# Side-chain swaps in a minibinder against a Bradyrhizobium DUF2188 protein

The target was a DUF2188 domain-containing protein from Bradyrhizobium, and the sequence used may represent one domain of it. Its binding site lay mostly on β-strands, where aromatic and aliphatic side chains sat among charged ones.

Target sequence: MSQQYRAYLIGENGVFRSAEAFEAPSDESALSFARQFARHGKVEVWQLGRKIAVLDSEQSPPPPPSARSGPILTRQ

Starting minibinder, 87 residues: SVERFISIIVKYLMKNADKFKSSEEAFRAFKKKFPKEVAKRKNPELLFNTFGEIYVIISKMKKGIDVEIQKRKLKEAIDYAIEIFNQ

The two are predicted to dock like this:
Amino acid sequence: MSQQYRAYLIGENGVFRSAEAFEAPSDESALSFARQFARHGKVEVWQLGRKIAVLDSEQSPPPPPSARSGPILTRQ
Amino acid sequence: SVERFISIIVKYLMKNADKFKSSEEAFRAFKKKFPKEVAKRKNPELLFNTFGEIYVIISKMKKGIDVEIQKRKLKEAIDYAIEIFNQ
Repeated sequence: MSQQYRAYLIGENGVFRSAEAFEAPSDESALSFARQFARHGKVEVWQLGRKIAVLDSEQSPPPPPSARSGPILTRQ
Repeated sequence: SVERFISIIVKYLMKNADKFKSSEEAFRAFKKKFPKEVAKRKNPELLFNTFGEIYVIISKMKKGIDVEIQKRKLKEAIDYAIEIFNQ
């Protein structure tokens, strides 16, 4: 079952460029798809009112949308 | 209501979008004119993005760029905005 996402494309000068609506089966799939939009600036990926991530053209995974309040994987 | 609020955004941008160099500048002016309506919204980051999307669409329409495509995008953006701010 696909979920609807929206990618908000911010240009290199910080100017809002566009929004792209798309569907993906999961947050991971949505972020993988949205990386193509991040080549020349930031992309904010949202599902309705939930901010999934911010992607930048040359960075590793974006900052988490929530504080690290105890990820089960590690309590570091 | 949310529908009325979105209508206010669209009307403001139809009148004023060409006066601004960016969505950020336009949004600051909008907030100054309608501070109570903006303060009622719970997700200001999402509101800025929604405003920016509509700003770009209307700016293109006013310049005559792909007008029929932009009309379709505007309807979709309005419907989406109503959905997300009614949550």

At the start, the binder's helix 4 lay against target Arg6, Tyr8, Phe16, Ala19, Glu44, Trp46 and Lys51. The preceding loop reached target Trp46 and Gly49, while helix 5 met target Arg6 and Leu48. Each mutant made one swap in the best design so far and was compared with it. All structures and binding effects were computed, not measured.

## 1. E45S

Binder Glu45, in helix 4, rested against target Trp46 and formed a salt bridge with Lys51, but also sat near the like charge of target Glu44. Serine was predicted to leave binding about the same, and the swap was not kept. Ser45 retained only the Trp46 contact, so losing an attraction and a repulsion together may have roughly balanced out.

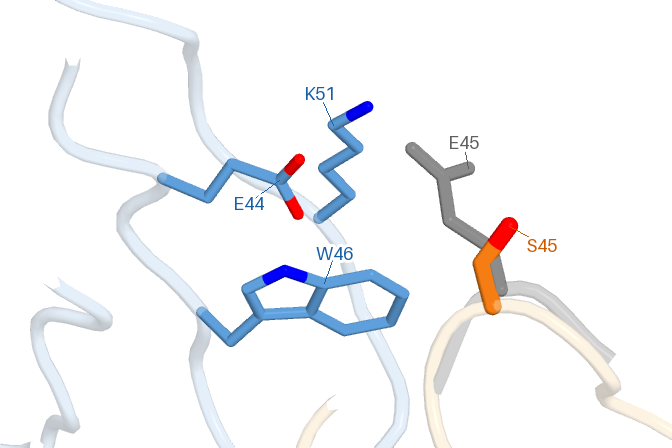
E45S, with the old side chain in gray, the new one in orange, and target Glu44, Trp46 and Lys51 in blue. Here and below, any dashes link polar atoms that lie close in one sampled model; the text follows the consensus of the predictions, so the two can differ.

## 2. Y80H

In helix 5, binder Tyr80 lay against target Arg6 and Leu48. Histidine was expected neither to help nor to hurt, so tyrosine stayed. The smaller ring kept Arg6 but lost Leu48, while binder Glu76 gained a salt bridge to Arg6 that perhaps made up the difference.

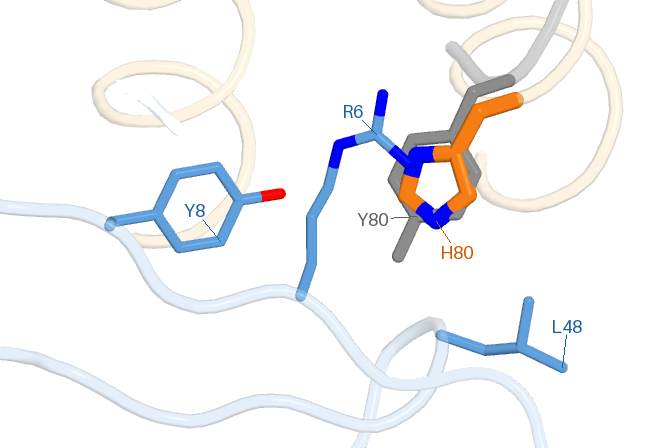
Y80H beside target Arg6, Tyr8 and Leu48.

## 3. N43I

The binder's loop residue Asn43 touched target Trp46 and hydrogen-bonded to the backbone of Gly49. With isoleucine, the predicted stability of the complex was essentially unchanged, and the starting design remained the best so far. Ile43 leaned on the same target residues, apparently replacing the hydrogen bond with nonpolar contact of similar value.

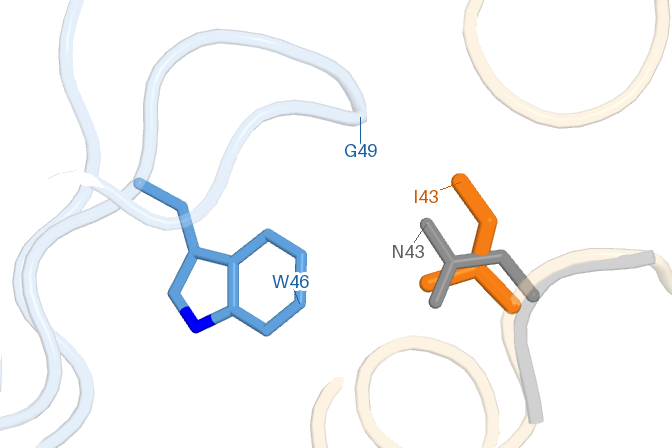
N43I with target Trp46 and Gly49.

## 4. E24N

Binder Glu24, in helix 2, had no lasting contact with the target. Swapping it for asparagine was predicted to strengthen binding greatly, and this mutant became the best design so far.

Asn24 hydrogen-bonded to the backbone of target Gly14 and Phe16. Binder Ser23 and Phe48 also settled against Phe16 as binder Glu53 left it, and binder Leu46 reached target Gly49. An amide can both donate and accept hydrogen bonds, whereas a charged carboxylate only accepts them. That ability, on a shorter side chain, probably suited the exposed backbone of the target strand.

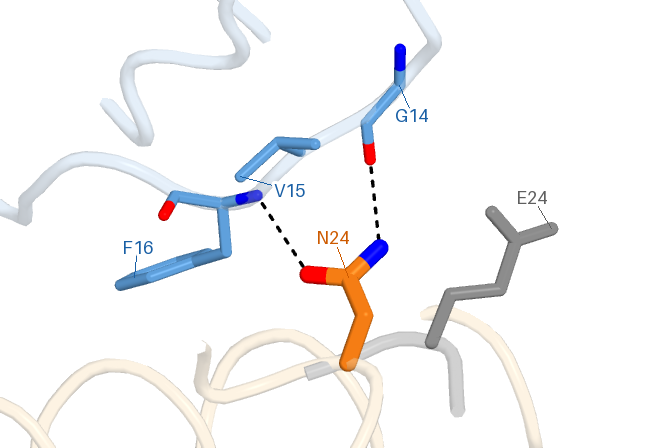
E24N alongside target Gly14, Val15 and Phe16.

## 5. G52Q

Binder Gly52, in helix 4, only grazed target Phe16. Glutamine was predicted to destabilize the complex severely and was dropped. Gln52 and binder Glu53 now touched Phe16, and binder Glu76 paired with target Arg6. However, binder Ser23 lost Phe16, and Asn24 lost its hydrogen bonds to the target backbone. The added bulk likely pushed helix 2 and the strand apart, costing more than the new contacts returned.

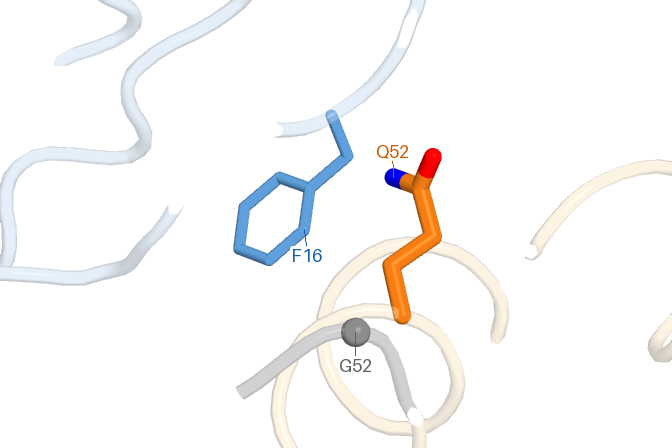
G52Q next to target Phe16.

## 6. F48M

Binder Phe48, also in helix 4, sat against target Phe16. Methionine was expected to hurt badly, so phenylalanine was retained. Met48 found no consistent target partner and binder Leu46 lost target Gly49, although binder Glu76 gained a salt bridge to target Arg6. A flexible chain probably could not replace the broad, rigid surface that one aromatic ring offers another.

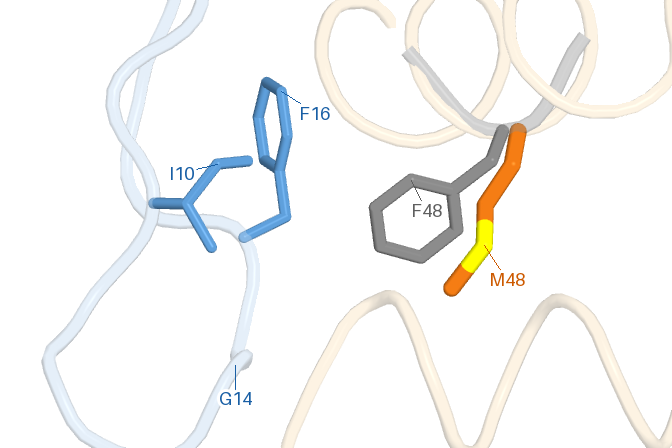
F48M with target Ile10, Gly14 and Phe16.

## 7. E76D

In the best design so far, Glu76 of binder helix 5 made only marginal contact with target Arg6. Aspartate was predicted to strengthen binding and was carried forward with E24N. Asp76 formed a salt bridge with Arg6. With the same charge and one fewer methylene, it may have held its carboxylate in place with less loss of flexibility.

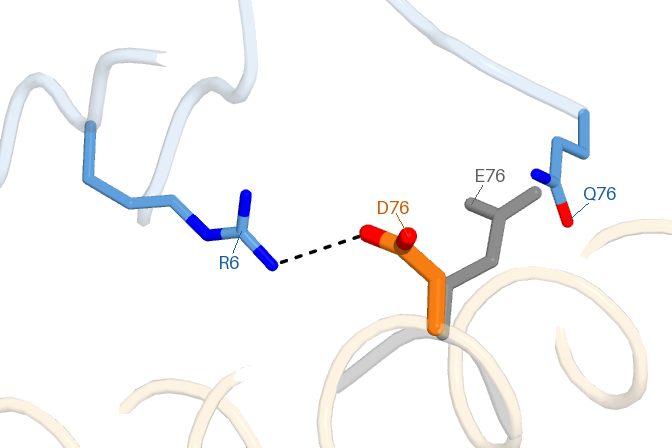
E76D on the binder, with the target's Arg6 and Gln76.

## 8. I84A

Farther along helix 5, binder Ile84 contacted Leu48 in a target loop. Alanine was predicted to stabilize the complex, and it joined E24N+E76D in the best design so far. Ala84 still reached Leu48, and binder Asn43 regained a contact with target Trp46 that had lapsed since the start. A methyl group may have let the helix sit more comfortably against the loop than a branched side chain did.

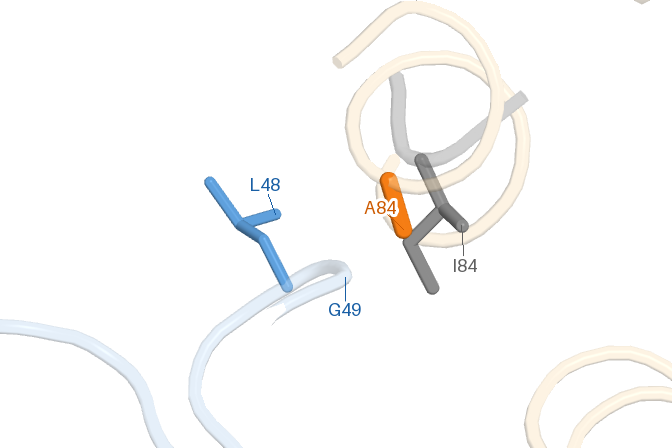
I84A near target Leu48 and Gly49.

## 9. S23W

Binder Ser23, in helix 2, touched target Phe16. Tryptophan was predicted to weaken binding sharply and was not adopted. Trp23 contacted target Val15 and Phe16, but binder Asn24 lost its hydrogen bonds to the strand, and binder Tyr80 lost its bond to the backbone of target Gln4. As with G52Q, extra bulk near Phe16 seemed to displace more valuable polar contacts.

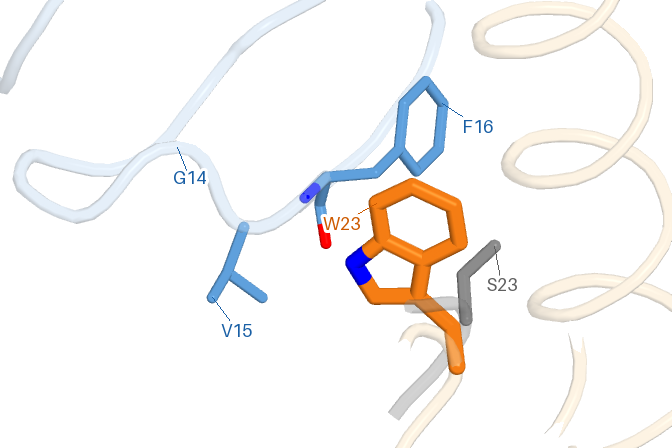
S23W beside target Gly14, Val15 and Phe16.

## 10. E45A

Binder Glu45 still lay against target Trp46 and paired with Lys51, close to target Glu44. Alanine was expected to hurt greatly, so glutamate stayed. Ala45 made no persistent target contact. Loss of the salt bridge alone was an unlikely explanation, since serine had given it up harmlessly. Serine had kept the Trp46 contact, which may have mattered, but it was also tested in an earlier design.

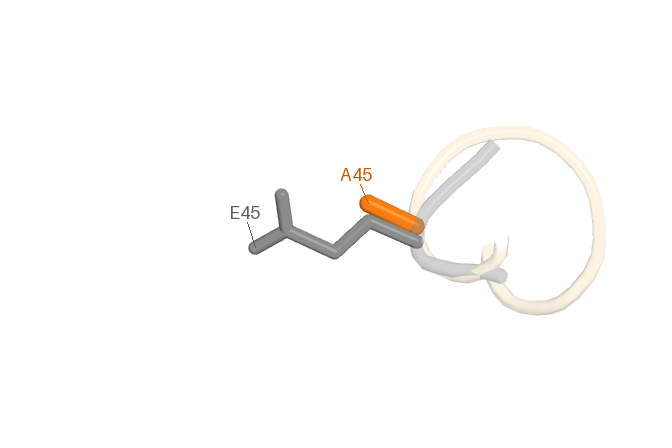
E45A, with the old binder laid onto the new pose and no target residue near enough to draw.

## 11. E83D

Binder Glu83, in helix 5, rested on target Leu48. Shortening it to aspartate was predicted to destabilize the complex drastically, and the swap was discarded. The mutant could not be placed reliably on the target, so its contacts were unknown. Glutamate's extra methylene may have supplied the reach and nonpolar surface needed to meet leucine.

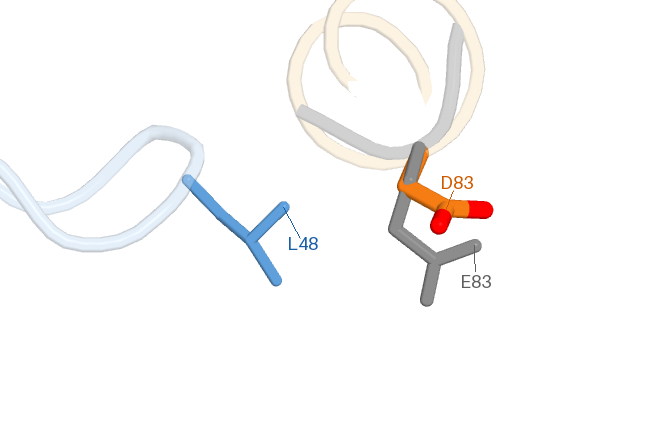
E83D overlaid on the earlier design's pose, with target Leu48.

## 12. E53Q

From helix 4, binder Glu53 touched target Ala19 and formed a salt bridge with Arg6. Glutamine was predicted to weaken binding severely and was not kept. No dependable bound structure emerged. Because glutamine is nearly the same size but neutral, the lost attraction to Arg6 was the likeliest cause.

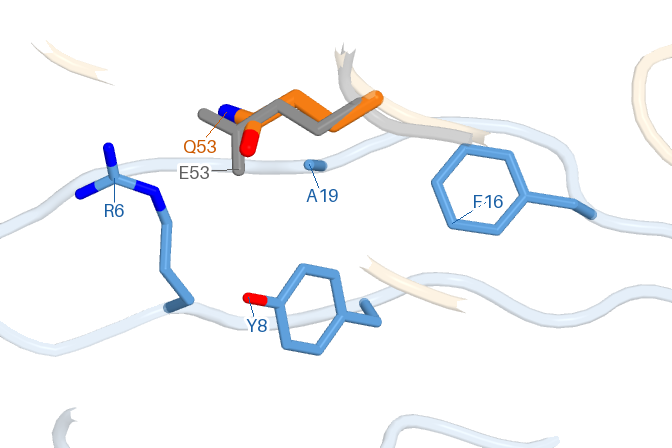
E53Q superimposed on the earlier design's pose, with target Arg6, Tyr8, Phe16 and Ala19.

## 13. Y80E

Binder Tyr80 by now lay against target Gln4, Arg6 and Leu48, and hydrogen-bonded to the backbones of Gln4 and Leu48. Glutamate was expected to hurt a great deal, leaving the best design so far unchanged. The mutant's placement was too uncertain to read contacts from. Removing the ring and putting a charge beside nonpolar Leu48 could both have contributed.

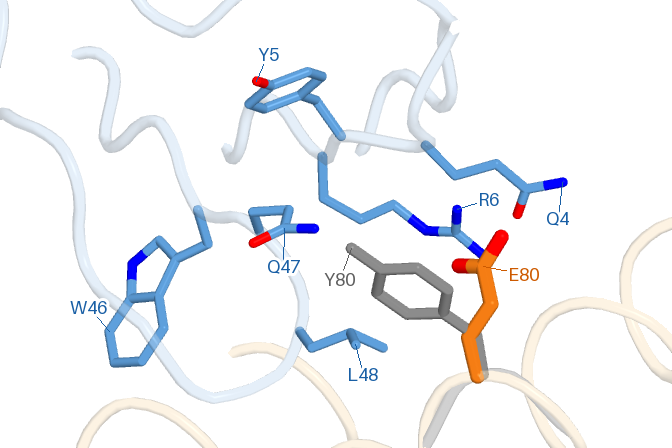
Y80E laid onto the earlier design's pose, among target residues including Gln4, Arg6 and Leu48.

## 14. N49R

Binder Asn49, in helix 4, contacted target Tyr8 and hydrogen-bonded to Glu44. Arginine made little difference to predicted binding, so asparagine remained. Arg49 spanned target Tyr8, Ile10 and Trp46 and formed a salt bridge with Glu44, but approached the positive charge of target Lys51. Binder Asn43 also lost Trp46, and binder Gln87 lost its hydrogen bond to the backbone of target Gly49. These gains and losses plausibly cancelled.

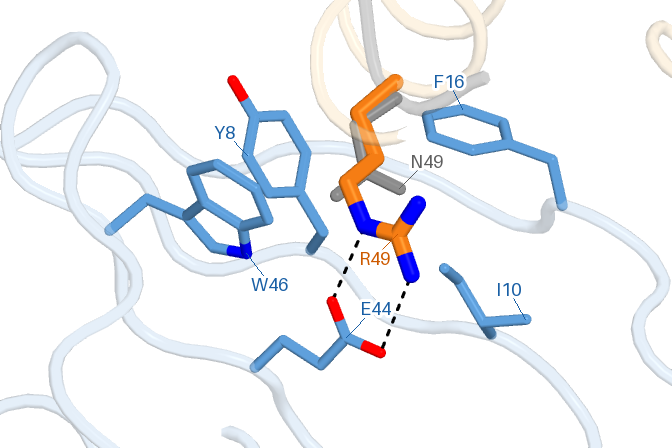
N49R with target Tyr8, Ile10, Phe16, Glu44 and Trp46.

## 15. A84Q

Binder Ala84 presented its methyl group to target Leu48. Glutamine was predicted to destabilize the complex greatly and was set aside. Without a trustworthy bound arrangement, the reason could only be inferred. A snug, nonpolar spot would explain the whole series, with alanine preferred, isoleucine tolerated and long, polar glutamine disfavored.

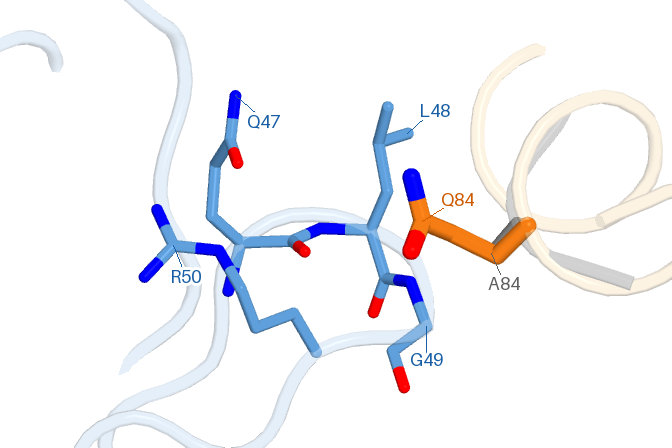
A84Q placed on the earlier design's pose, near target Gln47, Leu48, Gly49 and Arg50.

## 16. Y80F

This swap removed the hydroxyl from binder Tyr80, which touched target Gln4, Arg6 and Leu48 and bonded to the target backbone. Predicted binding held about steady, and tyrosine was retained. Phe80 lost the hydrogen bonds but kept those neighbors and added target Tyr5. Together with the histidine and glutamate mutants, this suggested that the aromatic ring mattered more than the hydroxyl.

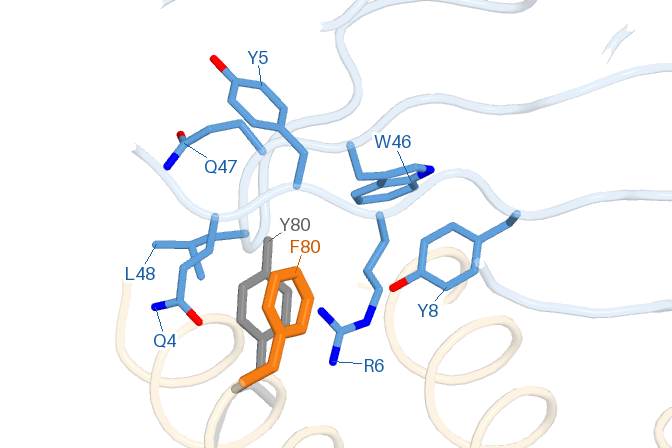
Y80F among target residues including Gln4, Tyr5, Arg6 and Leu48.

## 17. G52A

Binder Gly52, which just brushed target Phe16, received a methyl group. This was predicted to weaken binding heavily, so glycine stayed. Ala52 and binder Glu53 contacted Phe16, while binder Ser23 lost it and Asn24 lost its hydrogen bonds to the target strand. The resemblance to G52Q suggested that Phe16 needed the space left by glycine, even though alanine is generally the better helix former.

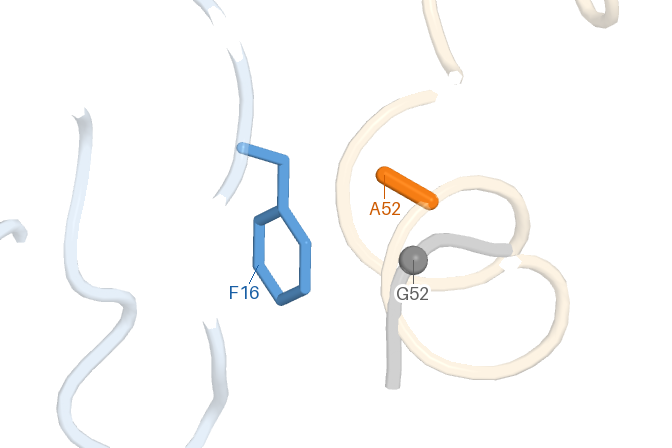
G52A next to target Phe16.

## 18. E53W

Binder Glu53, the neighbor of target Ala19 and a charge partner of Arg6, was swapped for tryptophan. The change was expected to hurt and was not carried forward. Trp53 lay against target Arg6, Tyr8 and Ala19 but could not form a salt bridge, and binder Asp76 lost its own bridge to Arg6. The broad ring may have partly offset the missing charge, which would explain a milder penalty than glutamine's.

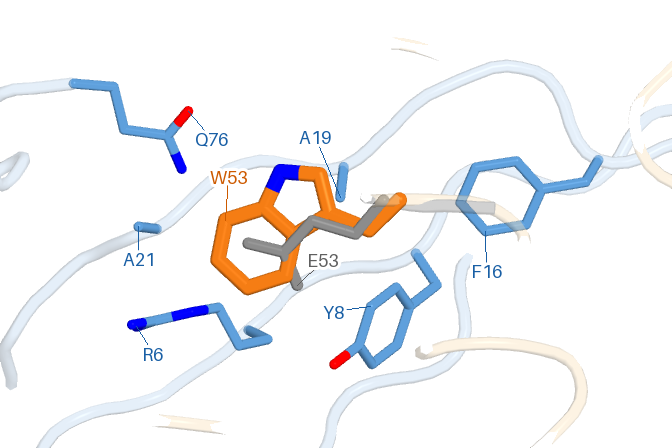
E53W with target residues including Arg6, Tyr8, Phe16 and Ala19.

## What the predictions favor

The best design overall was E24N+E76D+I84A. It was predicted to bind far more strongly than the start, and its interface was modelled with confidence.

Final sequence: SVERFISIIVKYLMKNADKFKSSNEAFRAFKKKFPKEVAKRKNPELLFNTFGEIYVIISKMKKGIDVEIQKRKLKDAIDYAIEAFNQ

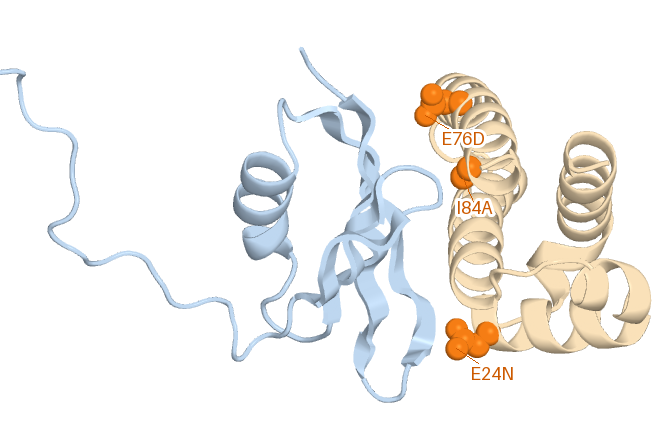
The final complex, with the target in pale blue, the binder in pale orange and the side chains of E24N+E76D+I84A as orange spheres.

Around target Phe16, the predictions favored a binder with asparagine at 24 to bond to the strand backbone, an aromatic ring at 48, a small residue at 23 and glycine at 52. At target Arg6, they favored negative charge from binder Glu53 and Asp76. Along target Leu48, they favored an aromatic ring at binder position 80, the length of glutamate at 83 and a small nonpolar residue at 84. Binder positions 43 and 49 each tolerated a quite different side chain, while position 45 fared best with residues that kept contact with target Trp46.

The predictions argued against added bulk at binder positions 23, 52 and 84, alanine at 45, shortening at 83, neutralizing 53, and removing the rings at 48 or 80. Extra contact with the target was a poor trade wherever it cost binder Asn24 its backbone hydrogen bonds or target Arg6 its salt bridges.